# A nanobody against a bacterial ABM domain-containing protein

A valine at the end of a helix, its greasy side chain among largely polar and acidic neighbours, marks this site on a bacterial ABM domain-containing protein. All structures and binding outcomes here were computed; none was measured.

Target: MLLQIYFKVSDENGRAFEEMFRDVYVPAMQVQEGYIGSRLLRLFSPEMHSEISARNTEFNYQMNLVFDTEENRRNWAASDEHSVAFPKAQALAEDVAWRAYDVAEEDSFK

Starting nanobody: QVQLVETGGGLVQAGGSLRLSCVASGGTFSDYRFGWFRQAPGKERDFVAGIARDGRATYYQDSVKGRFTISRDNAKNTVYLQMNSLKPEDTAVYYCKARKGGVSYSDENAIVWGRGTLVTVSS

Backbone model:
Amino acid sequence: MLLQIYFKVSDENGRAFEEMFRDVYVPAMQVQEGYIGSRLLRLFSPEMHSEISARNTEFNYQMNLVFDTEENRRNWAASDEHSVAFPKAQALAEDVAWRAYDVAEEDSFK
Amino acid sequence: QVQLVETGGGLVQAGGSLRLSCVASGGTFSDYRFGWFRQAPGKERDFVAGIARDGRATYYQDSVKGRFTISRDNAKNTVYLQMNSLKPEDTAVYYCKARKGGVSYSDENAIVWGRGTLVTVSS
Repeated sequence: MLLQIYFKVSDENGRAFEEMFRDVYVPAMQVQEGYIGSRLLRLFSPEMHSEISARNTEFNYQMNLVFDTEENRRNWAASDEHSVAFPKAQALAEDVAWRAYDVAEEDSFK
Repeated sequence: QVQLVETGGGLVQAGGSLRLSCVASGGTFSDYRFGWFRQAPGKERDFVAGIARDGRATYYQDSVKGRFTISRDNAKNTVYLQMNSLKPEDTAVYYCKARKGGVSYSDENAIVWGRGTLVTVSS
């Protein structure tokens, strides 16, 4: 399963947010059952979005978190490590939203 | 159900070291991940450190990172907290927590607490 978490982060906080993910959020997930992996994504500039006709969004950062099951993702969300890590992510953001997905199909092309 | 007993608490001077032990009995030790928590007088119980079920990953609260080390020994059914460079702010009752892997976090039988051991750090 995949959880997408969207963050609105000021330009001043961008580097701190990226460092927080590497040093705080990733280690907190690595102790969890069923954690597979994650990515932190930075939104392209508004100029780049215009060039590719992409829709605008205020969420300039996105976490993609992958767990083997939704139950283990919920176990992460309720974990002691999450209770320490998530407030640190929130403190660096002006807004937070999320969506969760099942992986319907997957391809890994080299 | 697993039962947890913490030992190794006591009085120590600032800058000293202490090793806490949490002995687990009445279950399969390898089915559990573990954590240490502490409660200072008049405060809520705070997370200190966690260790994955296979022992390969650890996580620390910022205030103890670099000073404390969580470990587990499956042969002895024991979890350790090595506490170095102790400060008066580390004074608390320290609790061991076990969580059974592969079950819902909301399952009330998945979580077990020890009774705690007192650590006092004098200046």

Numbering runs sequentially along each chain, without an antibody scheme. The nanobody's CDR2 covered that valine, V31, while its CDR3 lay against the target's N75. Salt bridges joined binder residues R33, R53, D62 and K97 to target residues E81, E33, K88 and D80, respectively.

## Trial 1: Positions 57 and 59

The binder's CDR2 received A to V at position 57 and Y to L at position 59. The alanine had touched the target's Q30 and V31, and the tyrosine had spanned P27, A28, V31, E81 and V84. Predicted binding was weaker, so the starting design remained the current lead. V57 additionally reached P27, but L59 kept only A28 and E81, suggesting that leucine covered this patch less well than a ring.

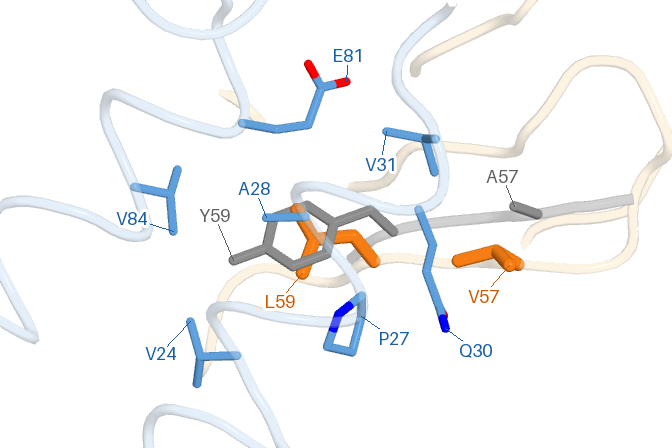
Y59L and A57V near target P27, V31 and E81, with old side chains gray, new ones orange and target residues blue. Only one of the repeated predictions is pictured each time, with dashes for its possible hydrogen bonds; the description keeps to bonds found in a majority of the models.

## Trial 2: Positions 57, 58 and 104

This trial combined A to L at position 57, T to I at 58 and CDR3's S to T at 104. Beside the alanine's contact with target Q30 and V31, the threonine had grazed P27 and V31, and the serine E71 and N75. Predicted binding was reduced. The variant could not be placed reliably, leaving the cause unclear.

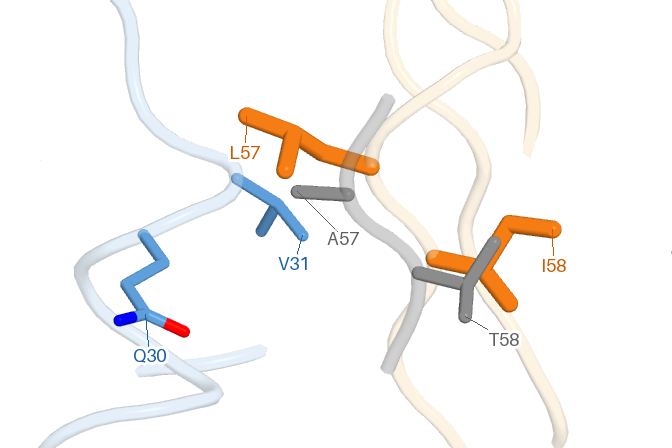
A57L and T58I beside target Q30 and V31.

## Trial 3: Positions 53, 57 and 99

A to L at position 57, over target Q30 and V31, came with R to N at 53 and R to Y at 99. R53 had paired with the target's E33, while R99 had brushed N75. Predicted binding was much weaker, and the pose was uncertain. Losing the salt bridge may have contributed.

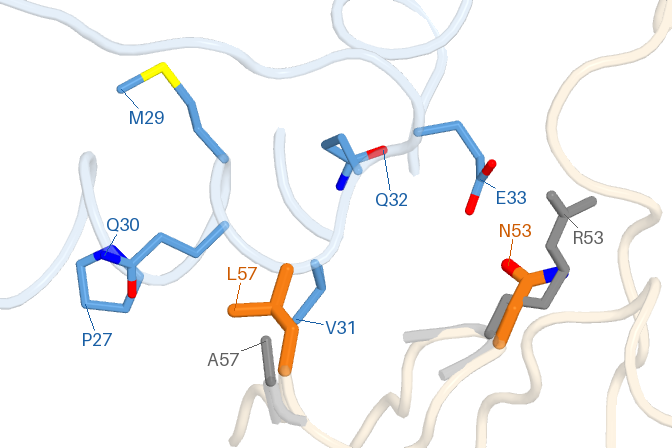
A57L and R53N near target V31 and E33, with the variant laid onto the earlier pose.

## Trial 4: Position 57

The alanine against target Q30 and V31 was changed alone, A to Y at position 57. Predicted binding improved, making this the current lead. Tyrosine met the same residues, and its flat ring probably covered them more fully than a methyl group could.

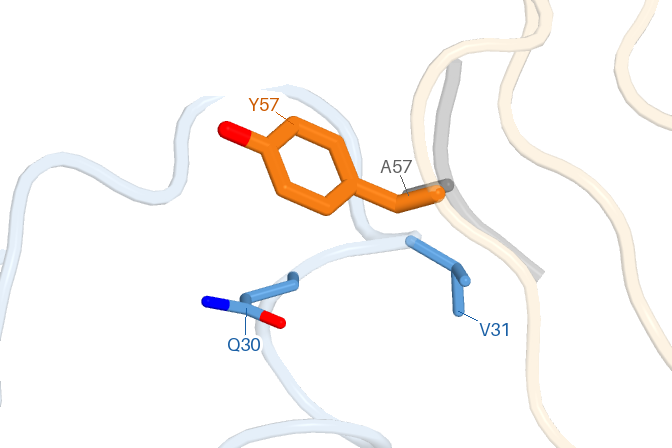
A57Y against target Q30 and V31.

## Trial 5: Position 59

Next came Y to L at position 59, by itself. In the current lead, this tyrosine hydrogen-bonded to the target's V24 backbone and rested on P27, A28, V31, E81 and V84. The substitution sharply reduced predicted binding. Leucine lost V31, V84 and the hydrogen bond, and was probably too short to span the patch between the helices.

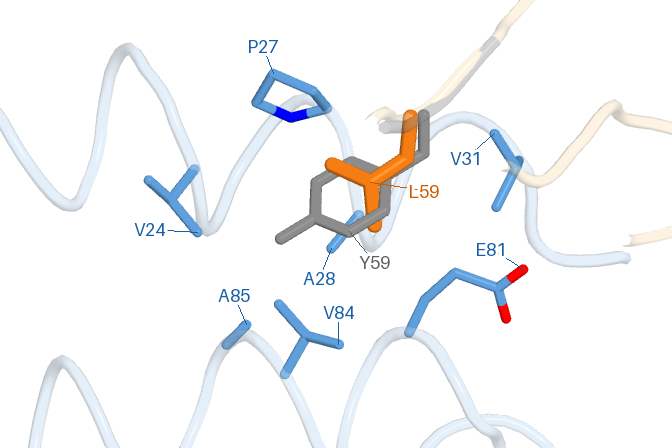
Y59L among target V24, P27, A28, V31, E81 and V84.

## Trial 6: Position 102

G to Y at position 102 replaced a CDR3 glycine that had no lasting target contact. Predicted binding was far weaker. The ring only skimmed the target's E33, and the contacts do not explain the drop.

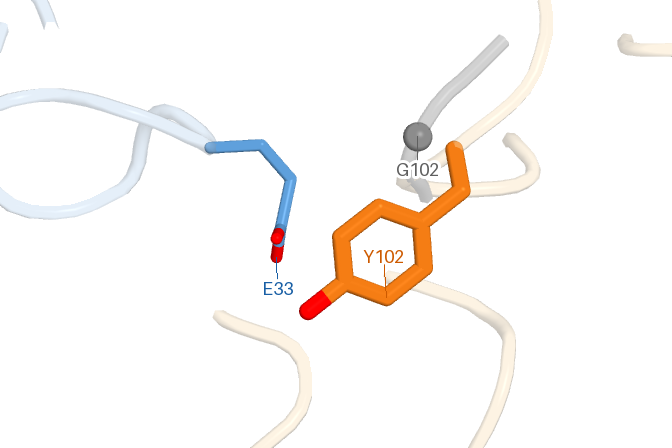
G102Y near target E33.

## Trial 7: Positions 58, 59 and 103

The substitutions were T to N at position 58, Y to Q at 59 and V to T at 103. T58 had brushed target P27 and V31, Y59 had covered the patch between the helices, and the V103 backbone had hydrogen-bonded to N75. Predicted binding fell steeply, with no dependable pose. Glutamine may have suited that largely nonpolar patch poorly, though its effect was not isolated.

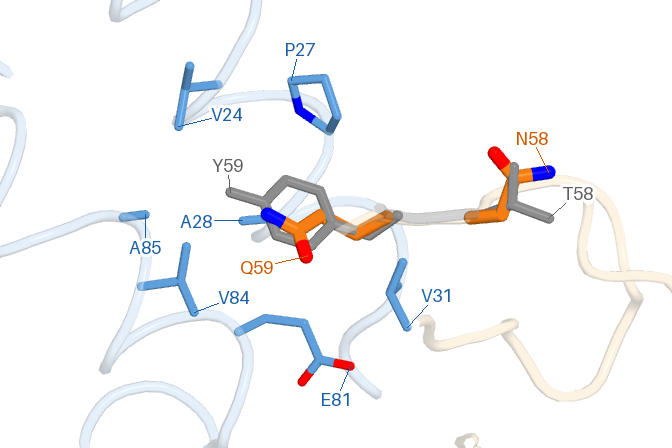
Y59Q and T58N near target P27, V31 and V84.

## Trial 8: Positions 57 and 105

Y to S at position 57 accompanied Y to D at 105. The first tyrosine had lain on target Q30 and V31; the second, in CDR3, on N75 and A78, with a backbone hydrogen bond to N75. Predicted binding was greatly reduced. S57 kept its neighbours and hydrogen-bonded to the Q30 backbone, but D105 made only glancing contact, and the binder's R33 traded its bond to the V31 backbone for one to Q32. Removing both rings may have sacrificed too much packing.

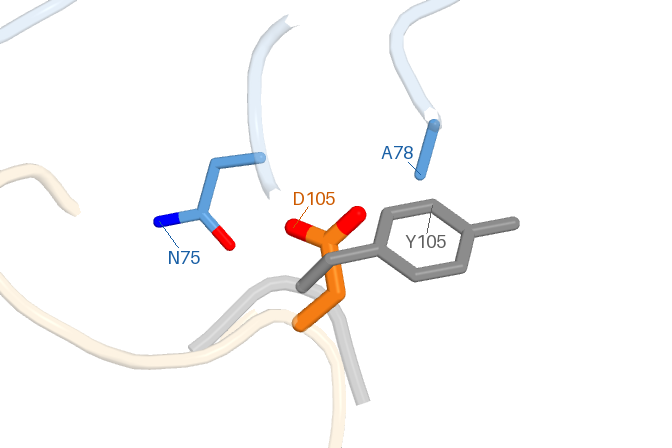
Y105D beside target N75 and A78.

## Trial 9: Positions 58, 59 and 102

Here T to S at position 58 and Y to F at 59 joined G to Y at 102. The threonine had grazed target P27 and V31, the tyrosine had covered its patch and bonded to V24, and the glycine had made no stable contact. Predicted binding was much stronger, and all three substitutions entered the current lead.

F59 packed against V24, P27, A28, E81 and V84, while S58 and Y102 stayed marginal. The ring apparently sufficed without its hydroxyl. No substitution can take sole credit, but Y102, unfavorable alone, was evidently acceptable in this company.

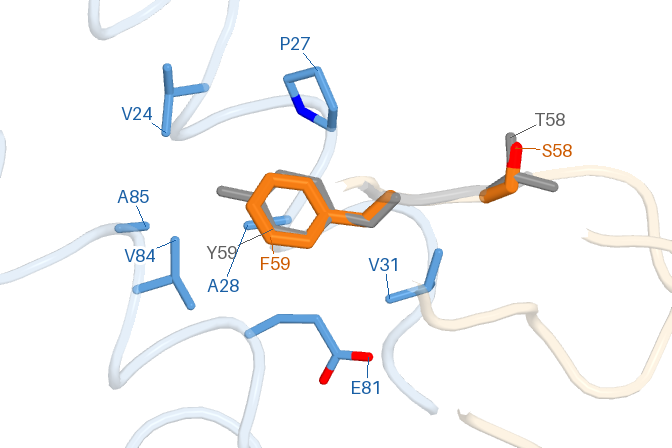
Y59F and T58S near target V24, P27, A28, E81 and V84.

## Trial 10: Position 50

G to L at position 50 enlarged a CDR2 residue lying just within reach of target V31 and E81. The result was far weaker predicted binding and no trustworthy pose. Probably there was little room for a side chain there.

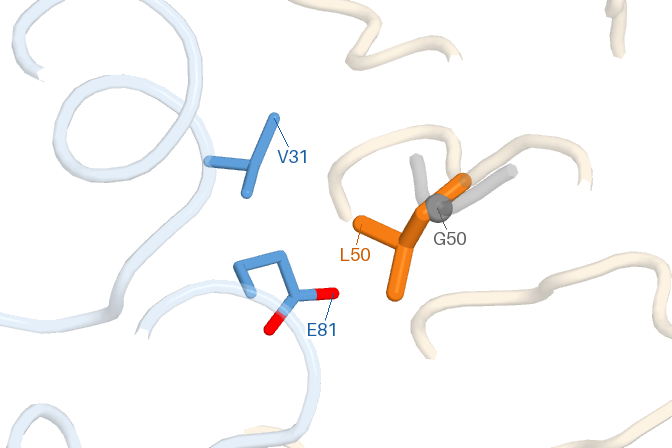
G50L near target V31 and E81.

## Trial 11: Positions 33 and 51

R to F at position 33, in CDR1, was paired with I to L at 51, in CDR2. The arginine had bonded to the target's V31 backbone and formed a salt bridge with E81; the isoleucine had merely brushed V31. Predicted binding was markedly reduced. F33 leaned on target E33, and L51 remained peripheral. Phenylalanine can supply neither of arginine's polar interactions, which makes it the likelier cause.

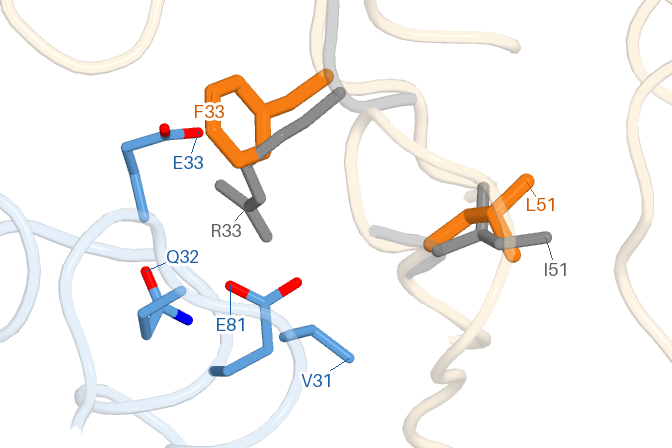
R33F and I51L near target V31, E33 and E81.

## Trial 12: Position 109

N to L at position 109 altered a CDR3 residue with no persistent target contact. Predicted binding was essentially unchanged, and the current lead stayed. Leucine also stood clear. Elsewhere, the binder's R99 gained a hydrogen bond to N75 while Y105 lost contact with S79.

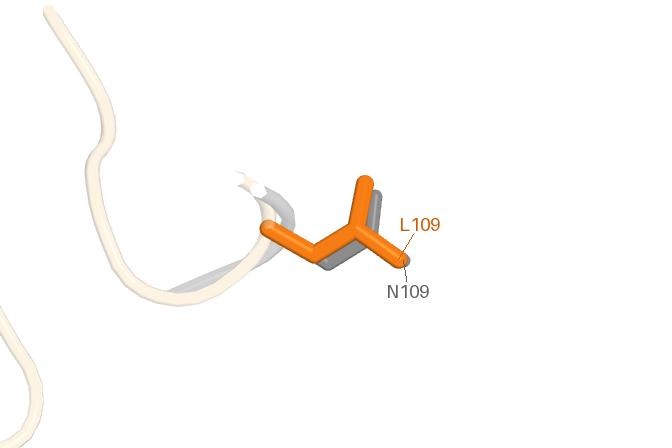
N109L, with no target residue close enough to draw.

## Trial 13: Positions 105 and 110

CDR3 received Y to D at position 105 and A to T at 110. The tyrosine had rested on target N75, A78 and S79, its backbone bonded to N75; the alanine had no regular partner. Predicted binding was stronger, and this pair was carried into the current lead.

Neither new residue held onto the target. Instead, the binder's G101 backbone bonded to N75, Y102 settled on E71, and R33 packed against V31. The loop seems to have rearranged, though which substitution drove this is unknown. The contrast with trial 8 suggests that D105's effect depended on the surrounding sequence.

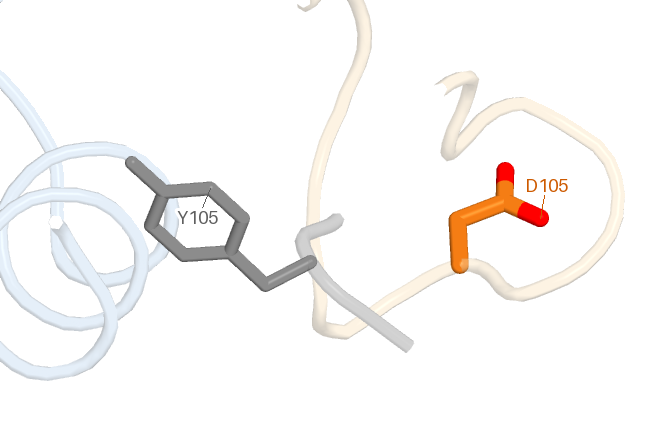
Y105D, with the old binder laid onto the new pose and no target residue close enough to draw.

## Trial 14: Positions 102 and 104

Y to E at position 102 came with S to M at 104. The tyrosine now lay on target E71 and N75, and the serine skimmed E71 and R74. Predicted binding weakened greatly. M104 packed on R74 while the binder's V103 lost that contact, and E102 sat close to E71, where like charges probably repelled.

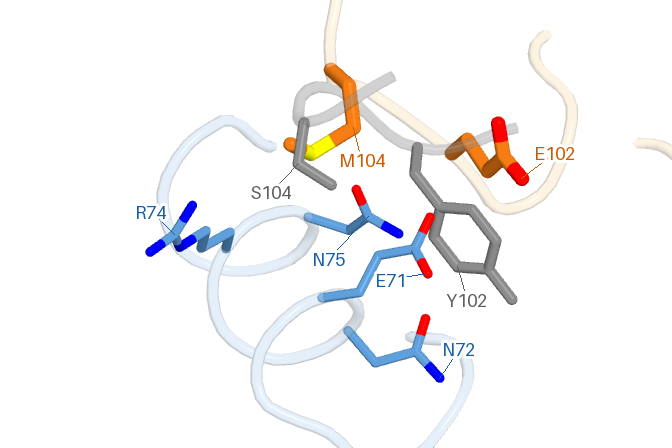
Y102E and S104M near target E71, R74 and N75.

## Trial 15: Positions 50 and 57

G to R at position 50 and Y to D at 57 replaced the glycine near target V31 and E81 and the ring on Q30 and V31. Predicted binding was far weaker, and no pose was convincing. Crowding at 50 would fit trial 10, and aspartate may have been a poor cover for valine.

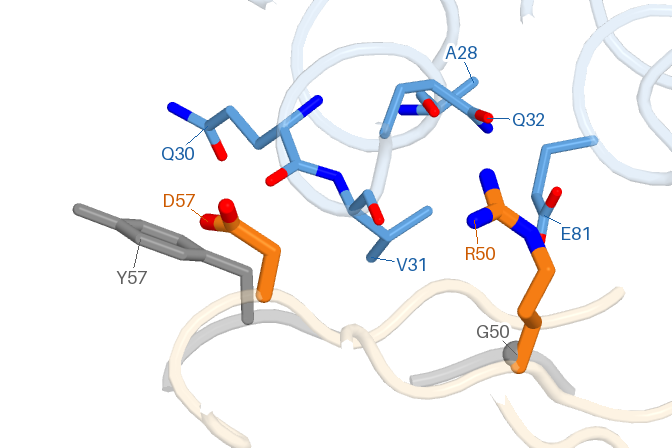
G50R and Y57D near target Q30, V31 and E81, with the variant laid onto the earlier pose.

## Trial 16: Position 102

Y to G at position 102 restored the original residue, removing the ring from target E71 and N75. This reduced predicted binding. Glycine only grazed E33 and N72, the binder's G101 lost its bond to N75, and V103 left R74 and A78. Unlike in trial 6, tyrosine helped here, apparently by bracing the rearranged loop.

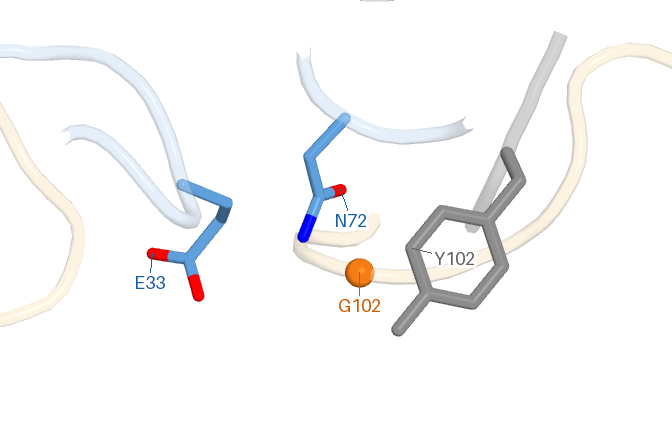
Y102G near target E33 and N72, with the old binder laid onto the new pose.

## Trial 17: Positions 33, 57 and 59

This trial combined R to K at position 33, Y to P at 57 and F to M at 59. All three original residues had touched target V31, with R33 also pairing with E81, Y57 meeting Q30, and F59 spanning the helices. Predicted binding was drastically reduced. The pose was unresolved, so the effects of losing the rings and the arginine could not be separated.

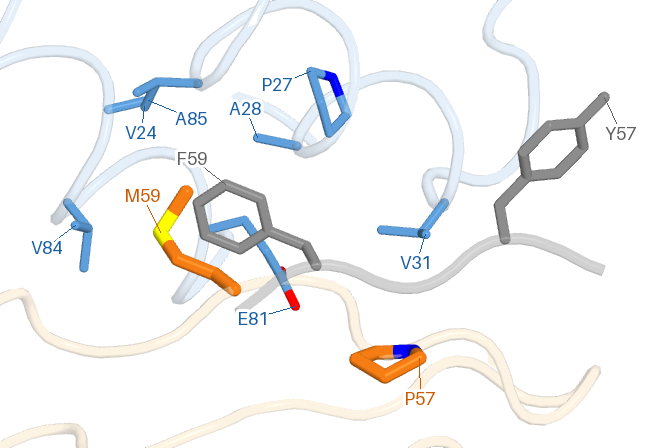
F59M and Y57P near target P27, V31 and V84.

## What this target wants

The best design came from trial 13, with a confidently modelled interface and far stronger predicted binding than the start. It carried Y57, S58, F59, Y102, D105 and T110.

Final nanobody: QVQLVETGGGLVQAGGSLRLSCVASGGTFSDYRFGWFRQAPGKERDFVAGIARDGRYSFYQDSVKGRFTISRDNAKNTVYLQMNSLKPEDTAVYYCKARKGYVSDSDENTIVWGRGTLVTVSS

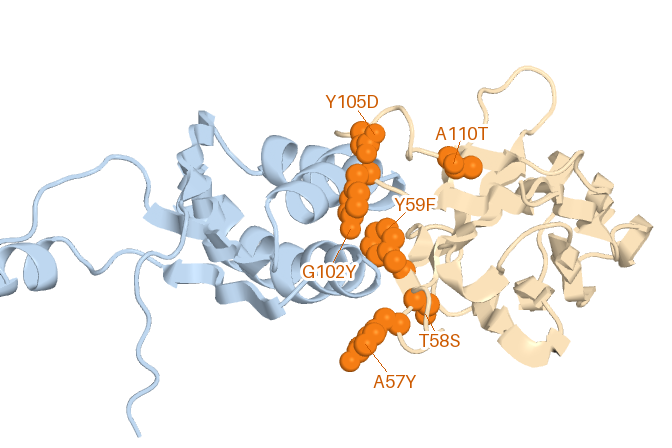
The final complex, target pale blue and binder pale orange, with side chains that differ from the start as orange spheres.

The predictions favor aromatic rings around the target's V31: tyrosine at binder position 57, and phenylalanine or tyrosine at 59, reaching across to V84. They favor keeping glycine at 50 and arginine at 33, which serves both the V31 backbone and E81. The binder's other salt bridges, from R53, D62 and K97, and the framework packing of F37 and F47 persisted, though none was tested alone.

In CDR3, the predictions favor backbone hydrogen bonds from G101 and V103 to the target's N75, with tyrosine at 102 provided the loop can seat it against E71. They disfavor leucine at 59, bulk at 50 and, probably, an acidic side chain facing E71.